# A minibinder's interface with Mini-ribonuclease 3

The target, Mini-ribonuclease 3 from Eubacteriales: MVKELLENMVNGGEVKTEKEVKMMAPLTLAYMGDAVFEAFIRNYLILTGNVSVKELHKNAIRYVKAKAQAEIIHELEKELTQEEWGVVKKGRNQKSASPPKNADLIDYKYATGFETLLGYLFYTGKTDRLMEIMKKSVDIINSN

The starting minibinder, 66 residues long: QSNAFNALFRLYLALVIIYLSLIDEYLEEGDDEEADEVADSVKDFQKIMKKAFAAVRAAEEEEEEQ

Co-folded model of the target and the binder:
């Protein structure tokens, strides 16, 4: 991921078209979305000063676990465009070879959909929307 | 989003990941004070990047109006 980000900087920040990204495997998008969201959350926790650095990983779980991401995407549904919700559904509907045993399967599927959306926004260069969605996600979890 | 704004965001994200990796390394070694110092650097870095993002966005808006 770091290498890909630095290479993109060298290429002038060129983004993929929506058509190109829609041809990518949804689980590949989810993989990137997972990494982006976790980095955002851990950075958020540092910046707010609400947790010691030693507890950073443990406190990030509140936001990144499958149940939390499923809650986030259910609350966000009304604020998503039809295109964005379509991306969520594509990720949600993917078959998983190894679903986690400690998570509700429905929660896991919706969490995958959420991460697919984040990966989509990242690769298409919709950076303001990506940041908006992640900030709203924090607000949703904090309100629980 | 402009290519310049997206490149700045991706650079920012890469640097955040590097800071987080350094924190993790210090914590693994039991160097909690050093990890806290890196976290303080993240706060200073955020202030710099906030200004950088604002400057890029302002330049883009000025260009669009011409």
């Amino acid at each position: 991921m770091v290498k890909e980000l630095l290479e993109n900087m060298v290429n002038g920040g060129e983004v993929k078209t929506e058509k190109e990204v829609k041809m990518m495997a949804p689980l590949t998008l989810a993989y990137m979305g997972d990494a982006v969201f976790e980095a955002f959350i851990r950075n958020y926790l540092i910046l707010t000063g609400n947790v010691s650095v030693k507890e950073l990983h443990k406190n990030a779980i509140r936001y990144v676990k499958a149940k939390a991401q499923a809650e986030i995407i259910h609350e966000l549904e009304k604020e998503l465009t039809q295109e964005e919700w379509g991306v969520v559904k594509k990720g949600r509907n993917q078959k998983s070879a190894s679903p986690p045993k400690n998570a509700d399967l429905i929660d896991y599927k919706y969490a995958t959909g959420f991460e697919t959306l984040l990966g989509y926004l990242f690769y298409t260069g919709k950076t303001d929307r990506l940041m908006e969605i992640m900030k709203k996600s924090v607000d949703i979890i904090n309100s629980n | 989003q402009s290519n310049a704004f997206n490149a700045l965001f991706r650079l920012y994200l890469a640097l955040v990941i590097i800071y987080l990796s350094l924190i993790d390394e210090y914590l693994e070694e039991g160097d909690d004070e050093e990890a806290d110092e890196v976290a303080d650097s993240v706060k200073d870095f955020q202030k710099i990047m906030k200004k950088a993002f604002a400057a890029v966005r302002a330049a883009e808006e000025e260009e669009e109006e011409q």

The site ran from target Phe122, Thr127 and Asp128, across a largely nonpolar surface around Leu5 and Ala39, to Arg42, Ile46 and the loop carrying Val53 and Lys54. The binder's first helix supplied most contacts, with support from its second.

All structures and binding effects described here were predicted, and none was measured. Each mutant was built on and compared with the baseline, the best design up to that point.

## Along the two helices

The first mutant changed binder isoleucine 18 to glutamine and glutamine 46 to alanine, and predicted affinity fell sharply. Ile18, on the first helix, had rested against target Val2, and Gln46, on the second, against target Leu47. The mutant could not be placed reliably, so lost nonpolar packing was only a possible explanation.

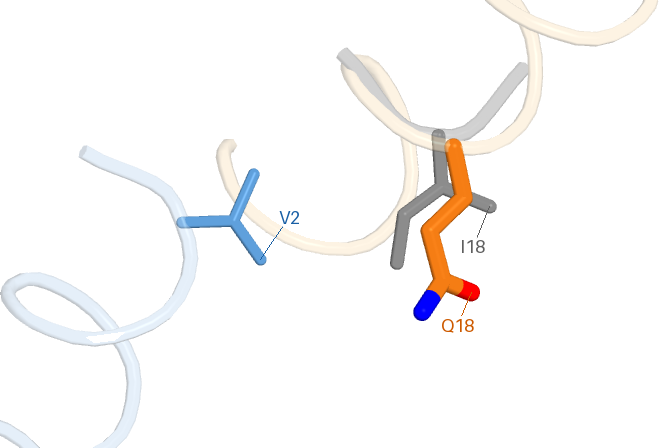
Isoleucine 18 to glutamine near target Val2, overlaid on the earlier pose, with the old side chain gray, the new one orange and the target blue. Here and below, any dashes link polar atoms that lie close in one sampled model; the description keeps to bonds found in a majority of the models.

Changing binder leucine 11 to isoleucine and alanine 35 to lysine brought a large predicted loss. Leu11 had lain against target Met9, while Ala35, on the second helix, had grazed target Val53. No dependable pose emerged to show whether the altered branching or the long, charged lysine mattered.

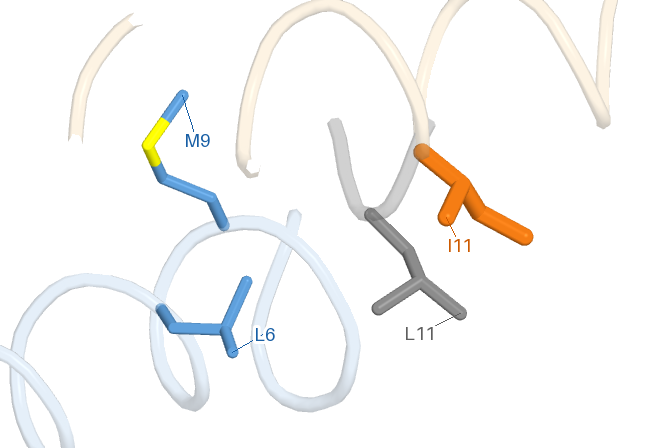
Leucine 11 to isoleucine, beside target Leu6 and Met9.

With arginine 10 changed to glutamine and leucine 20 to threonine, both on the first helix, the binder ranked far lower. Gln10 touched target Val10 and Phe122 but lacked arginine's hydrogen bonds to target Asn8 and the Phe122 backbone. The shorter Thr20 kept target Arg42 and lost target Ala39. Either loss could have contributed. Elsewhere, binder Val16 gained target Ala39, and binder Asn6 lost target Val15.

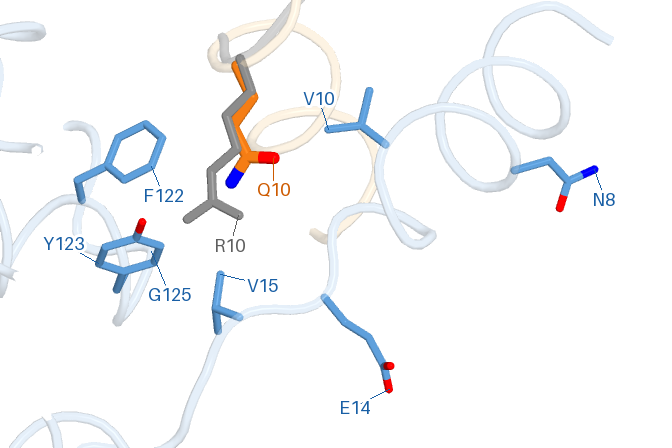
Arginine 10 to glutamine, with target residues including Asn8, Val10 and Phe122.

Taking binder leucine 27 to tryptophan and alanine 39 to phenylalanine was expected to hurt badly. Leu27, late in the first helix, had met target Val53 and Lys54, and Ala39, on the second, had brushed target Ile46 and Val53. The large rings may have crowded this region, though the mutant's placement was uncertain.

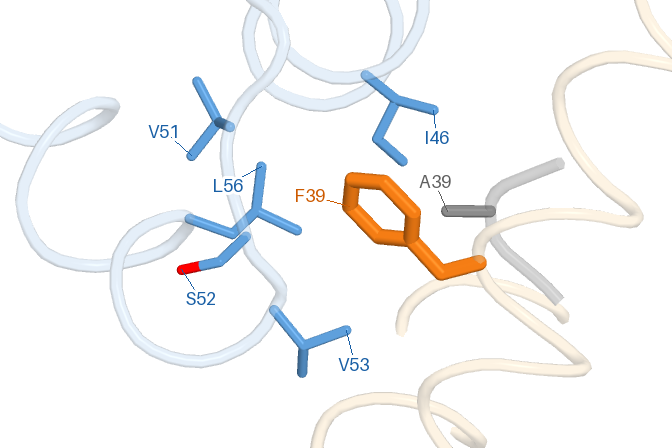
Binder alanine 39 to phenylalanine, near target Ile46, Val53 and Leu56.

## The face of the first helix and its surroundings

Binder isoleucine 17 to methionine, made alone, raised predicted affinity. Isoleucine had contacted target Met1, Val2 and Ala39, whereas methionine contacted target Ala35 and Ala39. Its flexible, unbranched chain probably reached this nonpolar surface more easily. This mutant became the baseline.

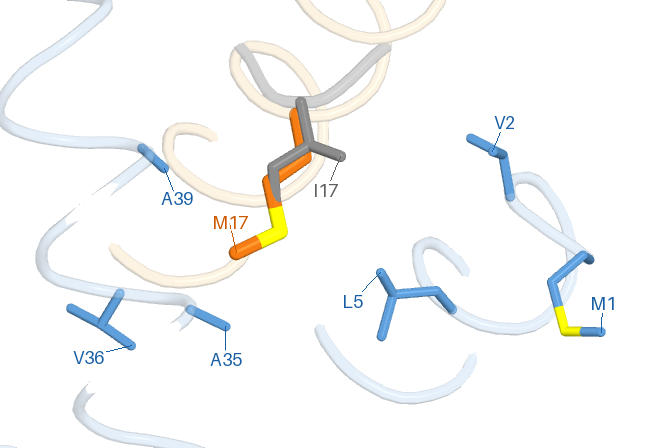
Isoleucine 17 to methionine, among target Met1, Val2, Ala35 and Ala39.

The next mutant changed binder arginine 10 to phenylalanine and isoleucine 18 to methionine, and ranked much lower. In this baseline, Arg10 had hydrogen-bonded to the target backbone at Glu14 and Phe122. Phenylalanine lay against target Gly13 and Phe122, but its ring could not replace those bonds. Met18 also lost target Val2, and binder Phe9 lost target Phe122, leaving several plausible causes.

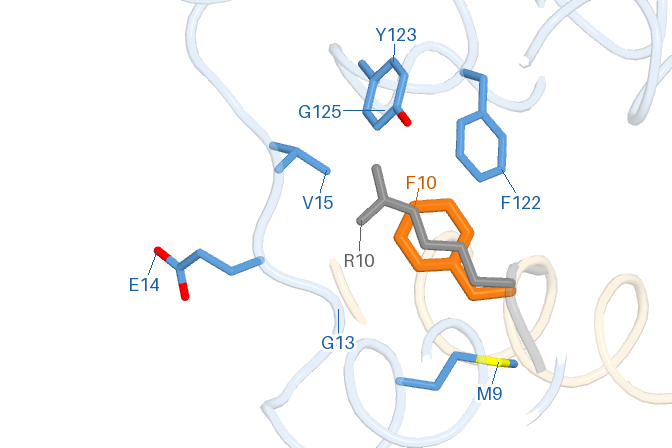
Arginine 10 to phenylalanine, near target Gly13, Glu14 and Phe122.

Binder phenylalanine 5 to lysine, paired with leucine 20 to tryptophan, gave a steep predicted loss. Phe5 had leaned on target Thr127, and Leu20 on target Ala39 and Arg42. Added charge at one site or bulk at the other may have interfered, but the modelled complex was too uncertain to tell.

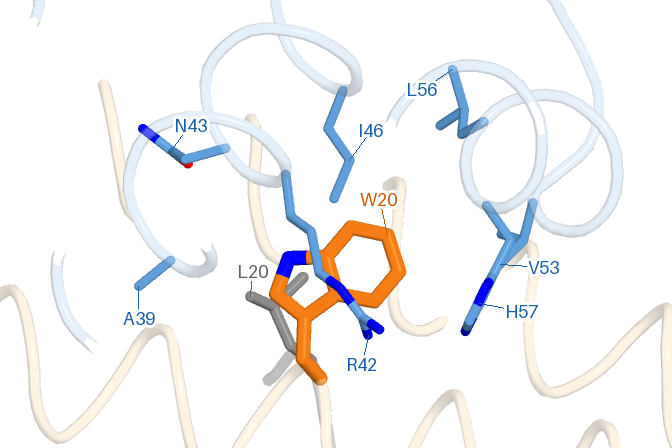
Leucine 20 to tryptophan, with target residues including Ala39, Arg42 and Ile46.

When binder tyrosine 12 went to asparagine and alanine 35 to methionine, predicted affinity dropped far below the baseline. Tyr12 had hydrogen-bonded to target Asn43, a distance the shorter asparagine might not span, and methionine added bulk where alanine had skimmed target Val53. There was no reliable pose against which to check either idea.

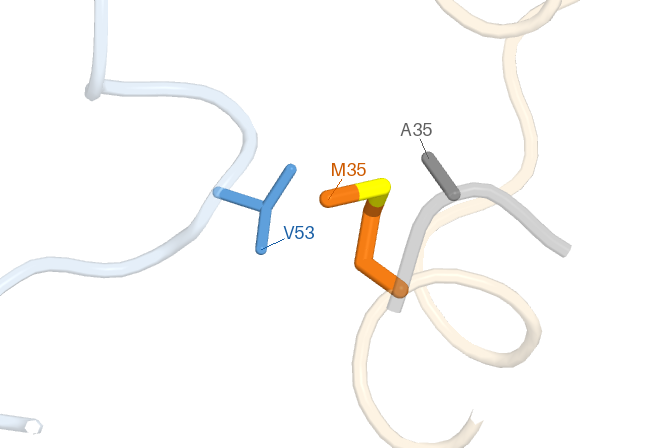
Binder alanine 35 to methionine near target Val53, overlaid on the earlier pose.

## The two ends of the interface

Changing binder phenylalanine 5 to tyrosine and aspartate 24 to glycine lowered predicted affinity. Tyr5 kept target Thr127 and added a hydrogen bond to target Asp128. However, Gly24 gave up the salt bridge to target Arg42, and binder Lys43 lost target Ile46. The missing charge pair, or glycine's tendency to loosen helices, may have outweighed the new bond.

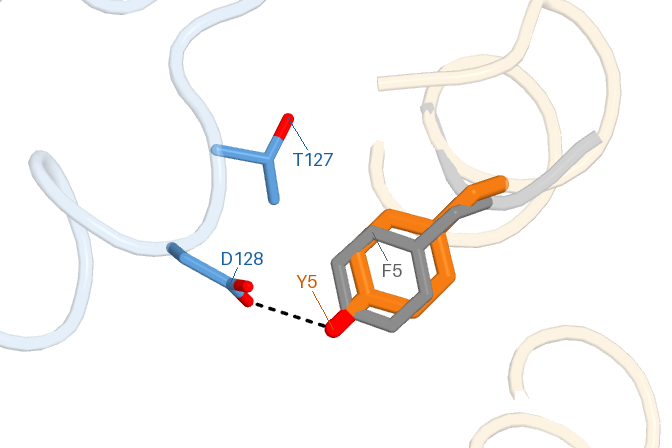
Phenylalanine 5 to tyrosine, beside target Thr127 and Asp128.

On its own, binder leucine 27 to phenylalanine produced a large predicted loss. Both side chains touched target Val53 and Lys54, so the contacts did not explain it. Leucine's shape may simply have suited this loop better than a rigid ring.

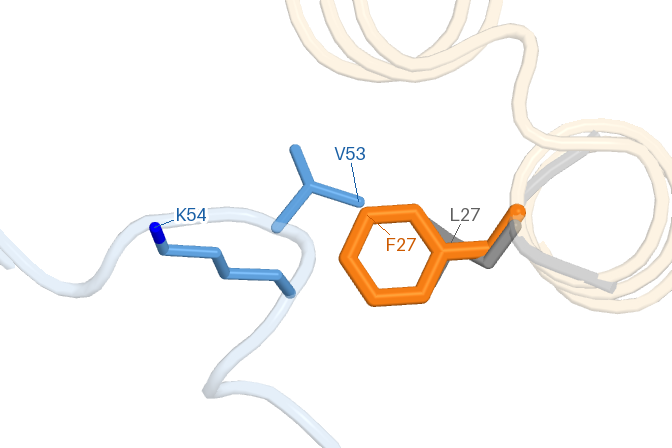
Leucine 27 to phenylalanine, beside target Val53 and Lys54.

A mutant combining binder glutamine 1 to histidine with alanine 39 to tyrosine ranked far lower. The terminal Gln1 had lain along target Gly125 through Asp128 and hydrogen-bonded to Asp128. New contacts could not be assigned with confidence. An aromatic ring at binder position 39 had again accompanied a loss, though again with a second substitution.

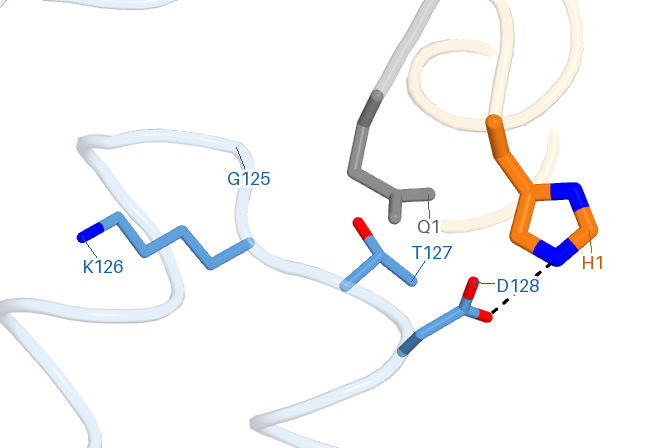
Glutamine 1 to histidine, near target Gly125, Lys126, Thr127 and Asp128.

The single substitution of binder alanine 35 to aspartate was expected to hurt greatly. Alanine had only just reached target Val53, yet replacing it left no trustworthy pose. Positive, neutral and now negative replacements had all appeared in poorly ranked mutants, suggesting limited room, although only aspartate was tested alone.

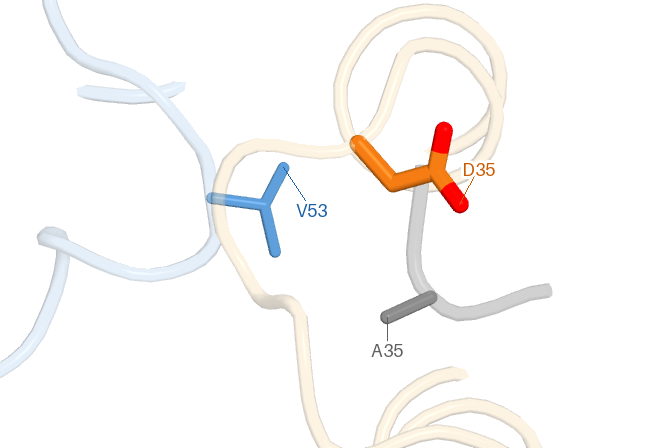
Binder alanine 35 to aspartate near target Val53, overlaid on the earlier pose.

## The second helix and the binder's tip

Binder valine 42 to histidine, together with glutamine 46 to asparagine, gave a predicted loss. The positions kept their respective contacts with target Ile46 and Leu47, and each gained a hydrogen bond to target Asn43. These contacts offered no clear reason for the decline, showing that extra hydrogen bonds need not improve a design.

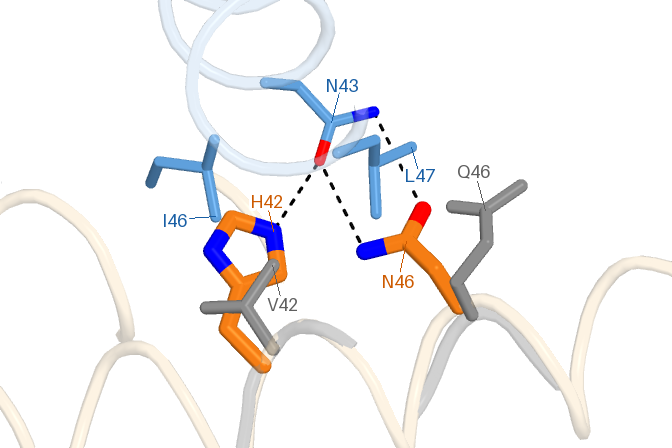
Valine 42 to histidine and glutamine 46 to asparagine, with target Asn43, Ile46 and Leu47.

After binder glutamine 1 went to serine and aspartate 36 to glutamate, predicted affinity rose. Ser1 held no stable target contact in this model, giving up those of glutamine. Glu36 settled against target Val53, which the shorter aspartate had scarcely reached. That extra reach may have helped, but neither substitution was tested separately. Both joined Met17 in the baseline.

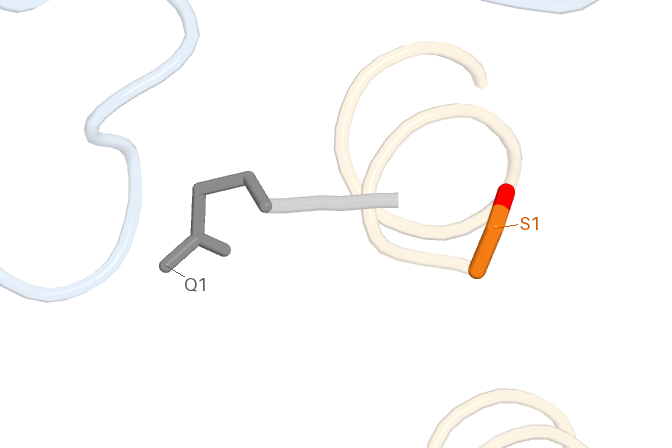
Glutamine 1 to serine, with the old binder overlaid on the new pose and no target residue close enough to draw.

Changing binder leucine 27 to glutamine and alanine 39 to glutamate sent predicted affinity sharply down. Both put polar groups where nonpolar side chains had bordered target Val53. Burying such groups without partners is costly, a plausible explanation that the uncertain pose could not confirm.

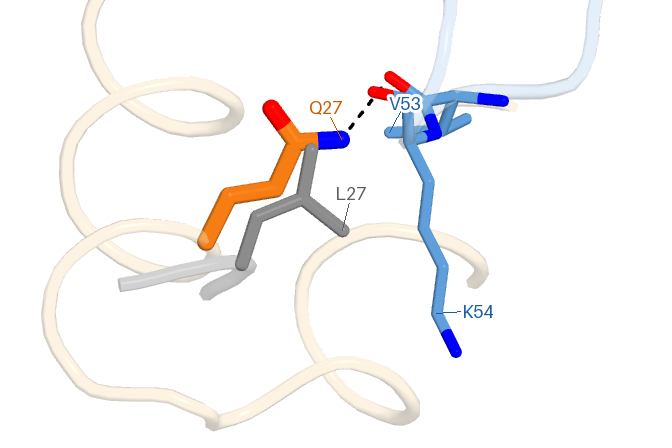
Leucine 27 to glutamine, beside target Val53 and Lys54.

Binder glutamate 28 to aspartate, together with glutamine 46 to asparagine, gave a predicted gain. Position 28, on the first helix, had no lasting target contact before or after. Asn46 retained target Leu47 and added a hydrogen bond to target Asn43, a possible source of the gain. This cast suspicion on His42 in the earlier pairing, although the backgrounds differed. Asp28 and Asn46 were both carried forward.

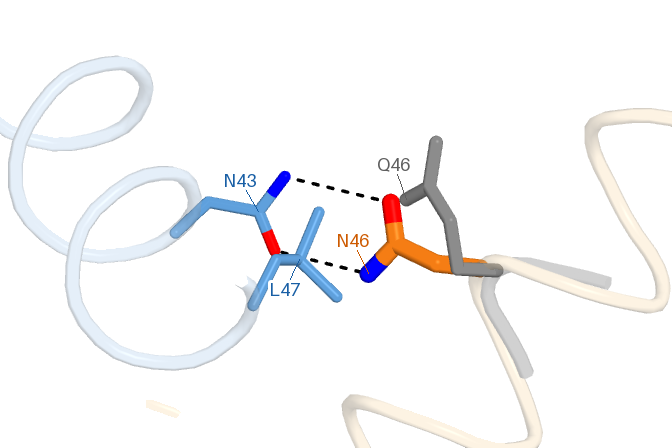
Glutamine 46 to asparagine, beside target Asn43 and Leu47.

## Nonpolar side chains of the first helix

Binder leucine 11 to phenylalanine left predicted affinity essentially unchanged. The ring rested on target Met9 as leucine had, suggesting room for a larger nonpolar group but little reward for it. The baseline kept leucine.

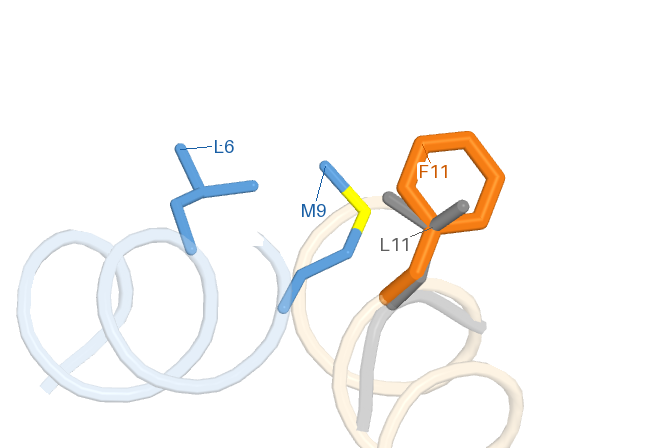
Leucine 11 to phenylalanine, beside target Leu6 and Met9.

With phenylalanine 9 changed to histidine and leucine 20 to phenylalanine, the binder ranked far lower. His9 lost target Leu130 and hydrogen-bonded to target Asp128. Phe20 kept target Arg42 but exchanged target Ala39 for Asn43, Ile46 and Leu56. Binder Asn6 shifted from target Gly125 toward Asp128, binder Phe5 lost target Thr127, and binder Ser1 lost a hydrogen bond it made to target Asp128 in this baseline. Such scattered changes suggested that the helix had settled less favorably.

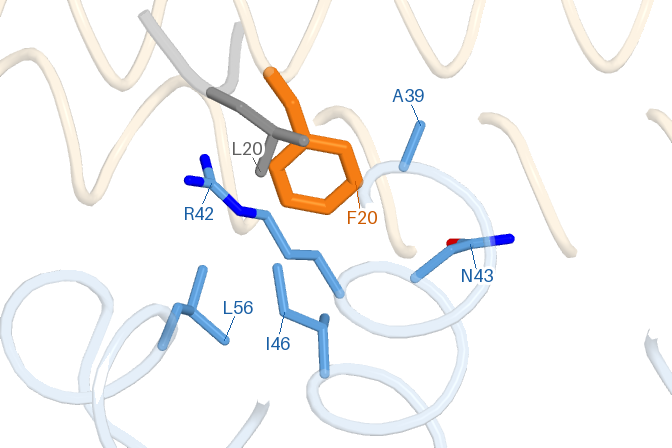
Leucine 20 to phenylalanine, among target Ala39, Arg42, Asn43, Ile46 and Leu56.

## The whole interface

The best design overall: SSNAFNALFRLYLALVMIYLSLIDEYLDEGDDEEAEEVADSVKDFNKIMKKAFAAVRAAEEEEEEQ

It ranked far above the start and carried glutamine 1 to serine, isoleucine 17 to methionine, glutamate 28 to aspartate, aspartate 36 to glutamate and glutamine 46 to asparagine.

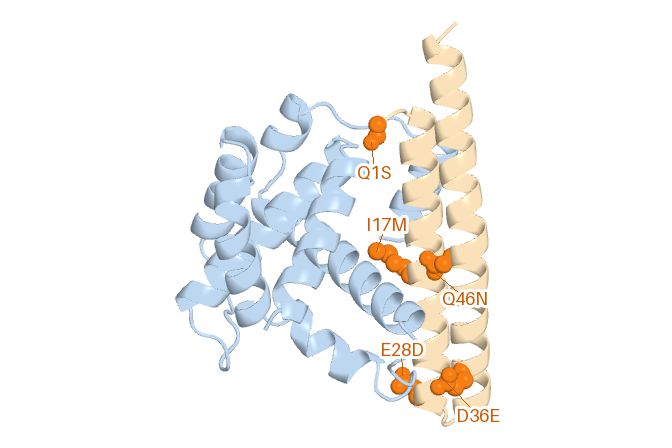
The final complex, with the target pale blue, the binder pale orange and side chains that differ from the start as orange spheres.

The predictions favored a nonpolar first-helix face built from Phe9, Leu13, Met17, Ile18, Leu20 and Leu27. Flexible methionine at position 17, facing target Ala35 and Ala39, was the only gain isolated to one substitution. Polar binder residues framed that face: Asn6 and Arg10 hydrogen-bonded to the target backbone, Tyr12 to target Asn43, and Asp24 paired with target Arg42. On the second helix, the favored design had Glu36 reaching target Val53 and Asn46 bonding to target Asn43.

The clearest changes to avoid were phenylalanine at binder position 27 and aspartate at 35. More tentatively, since the evidence came from paired substitutions, the predictions favored keeping binder Arg10, Leu20 and Asp24, a small alanine at 39 and a nonpolar valine at 42.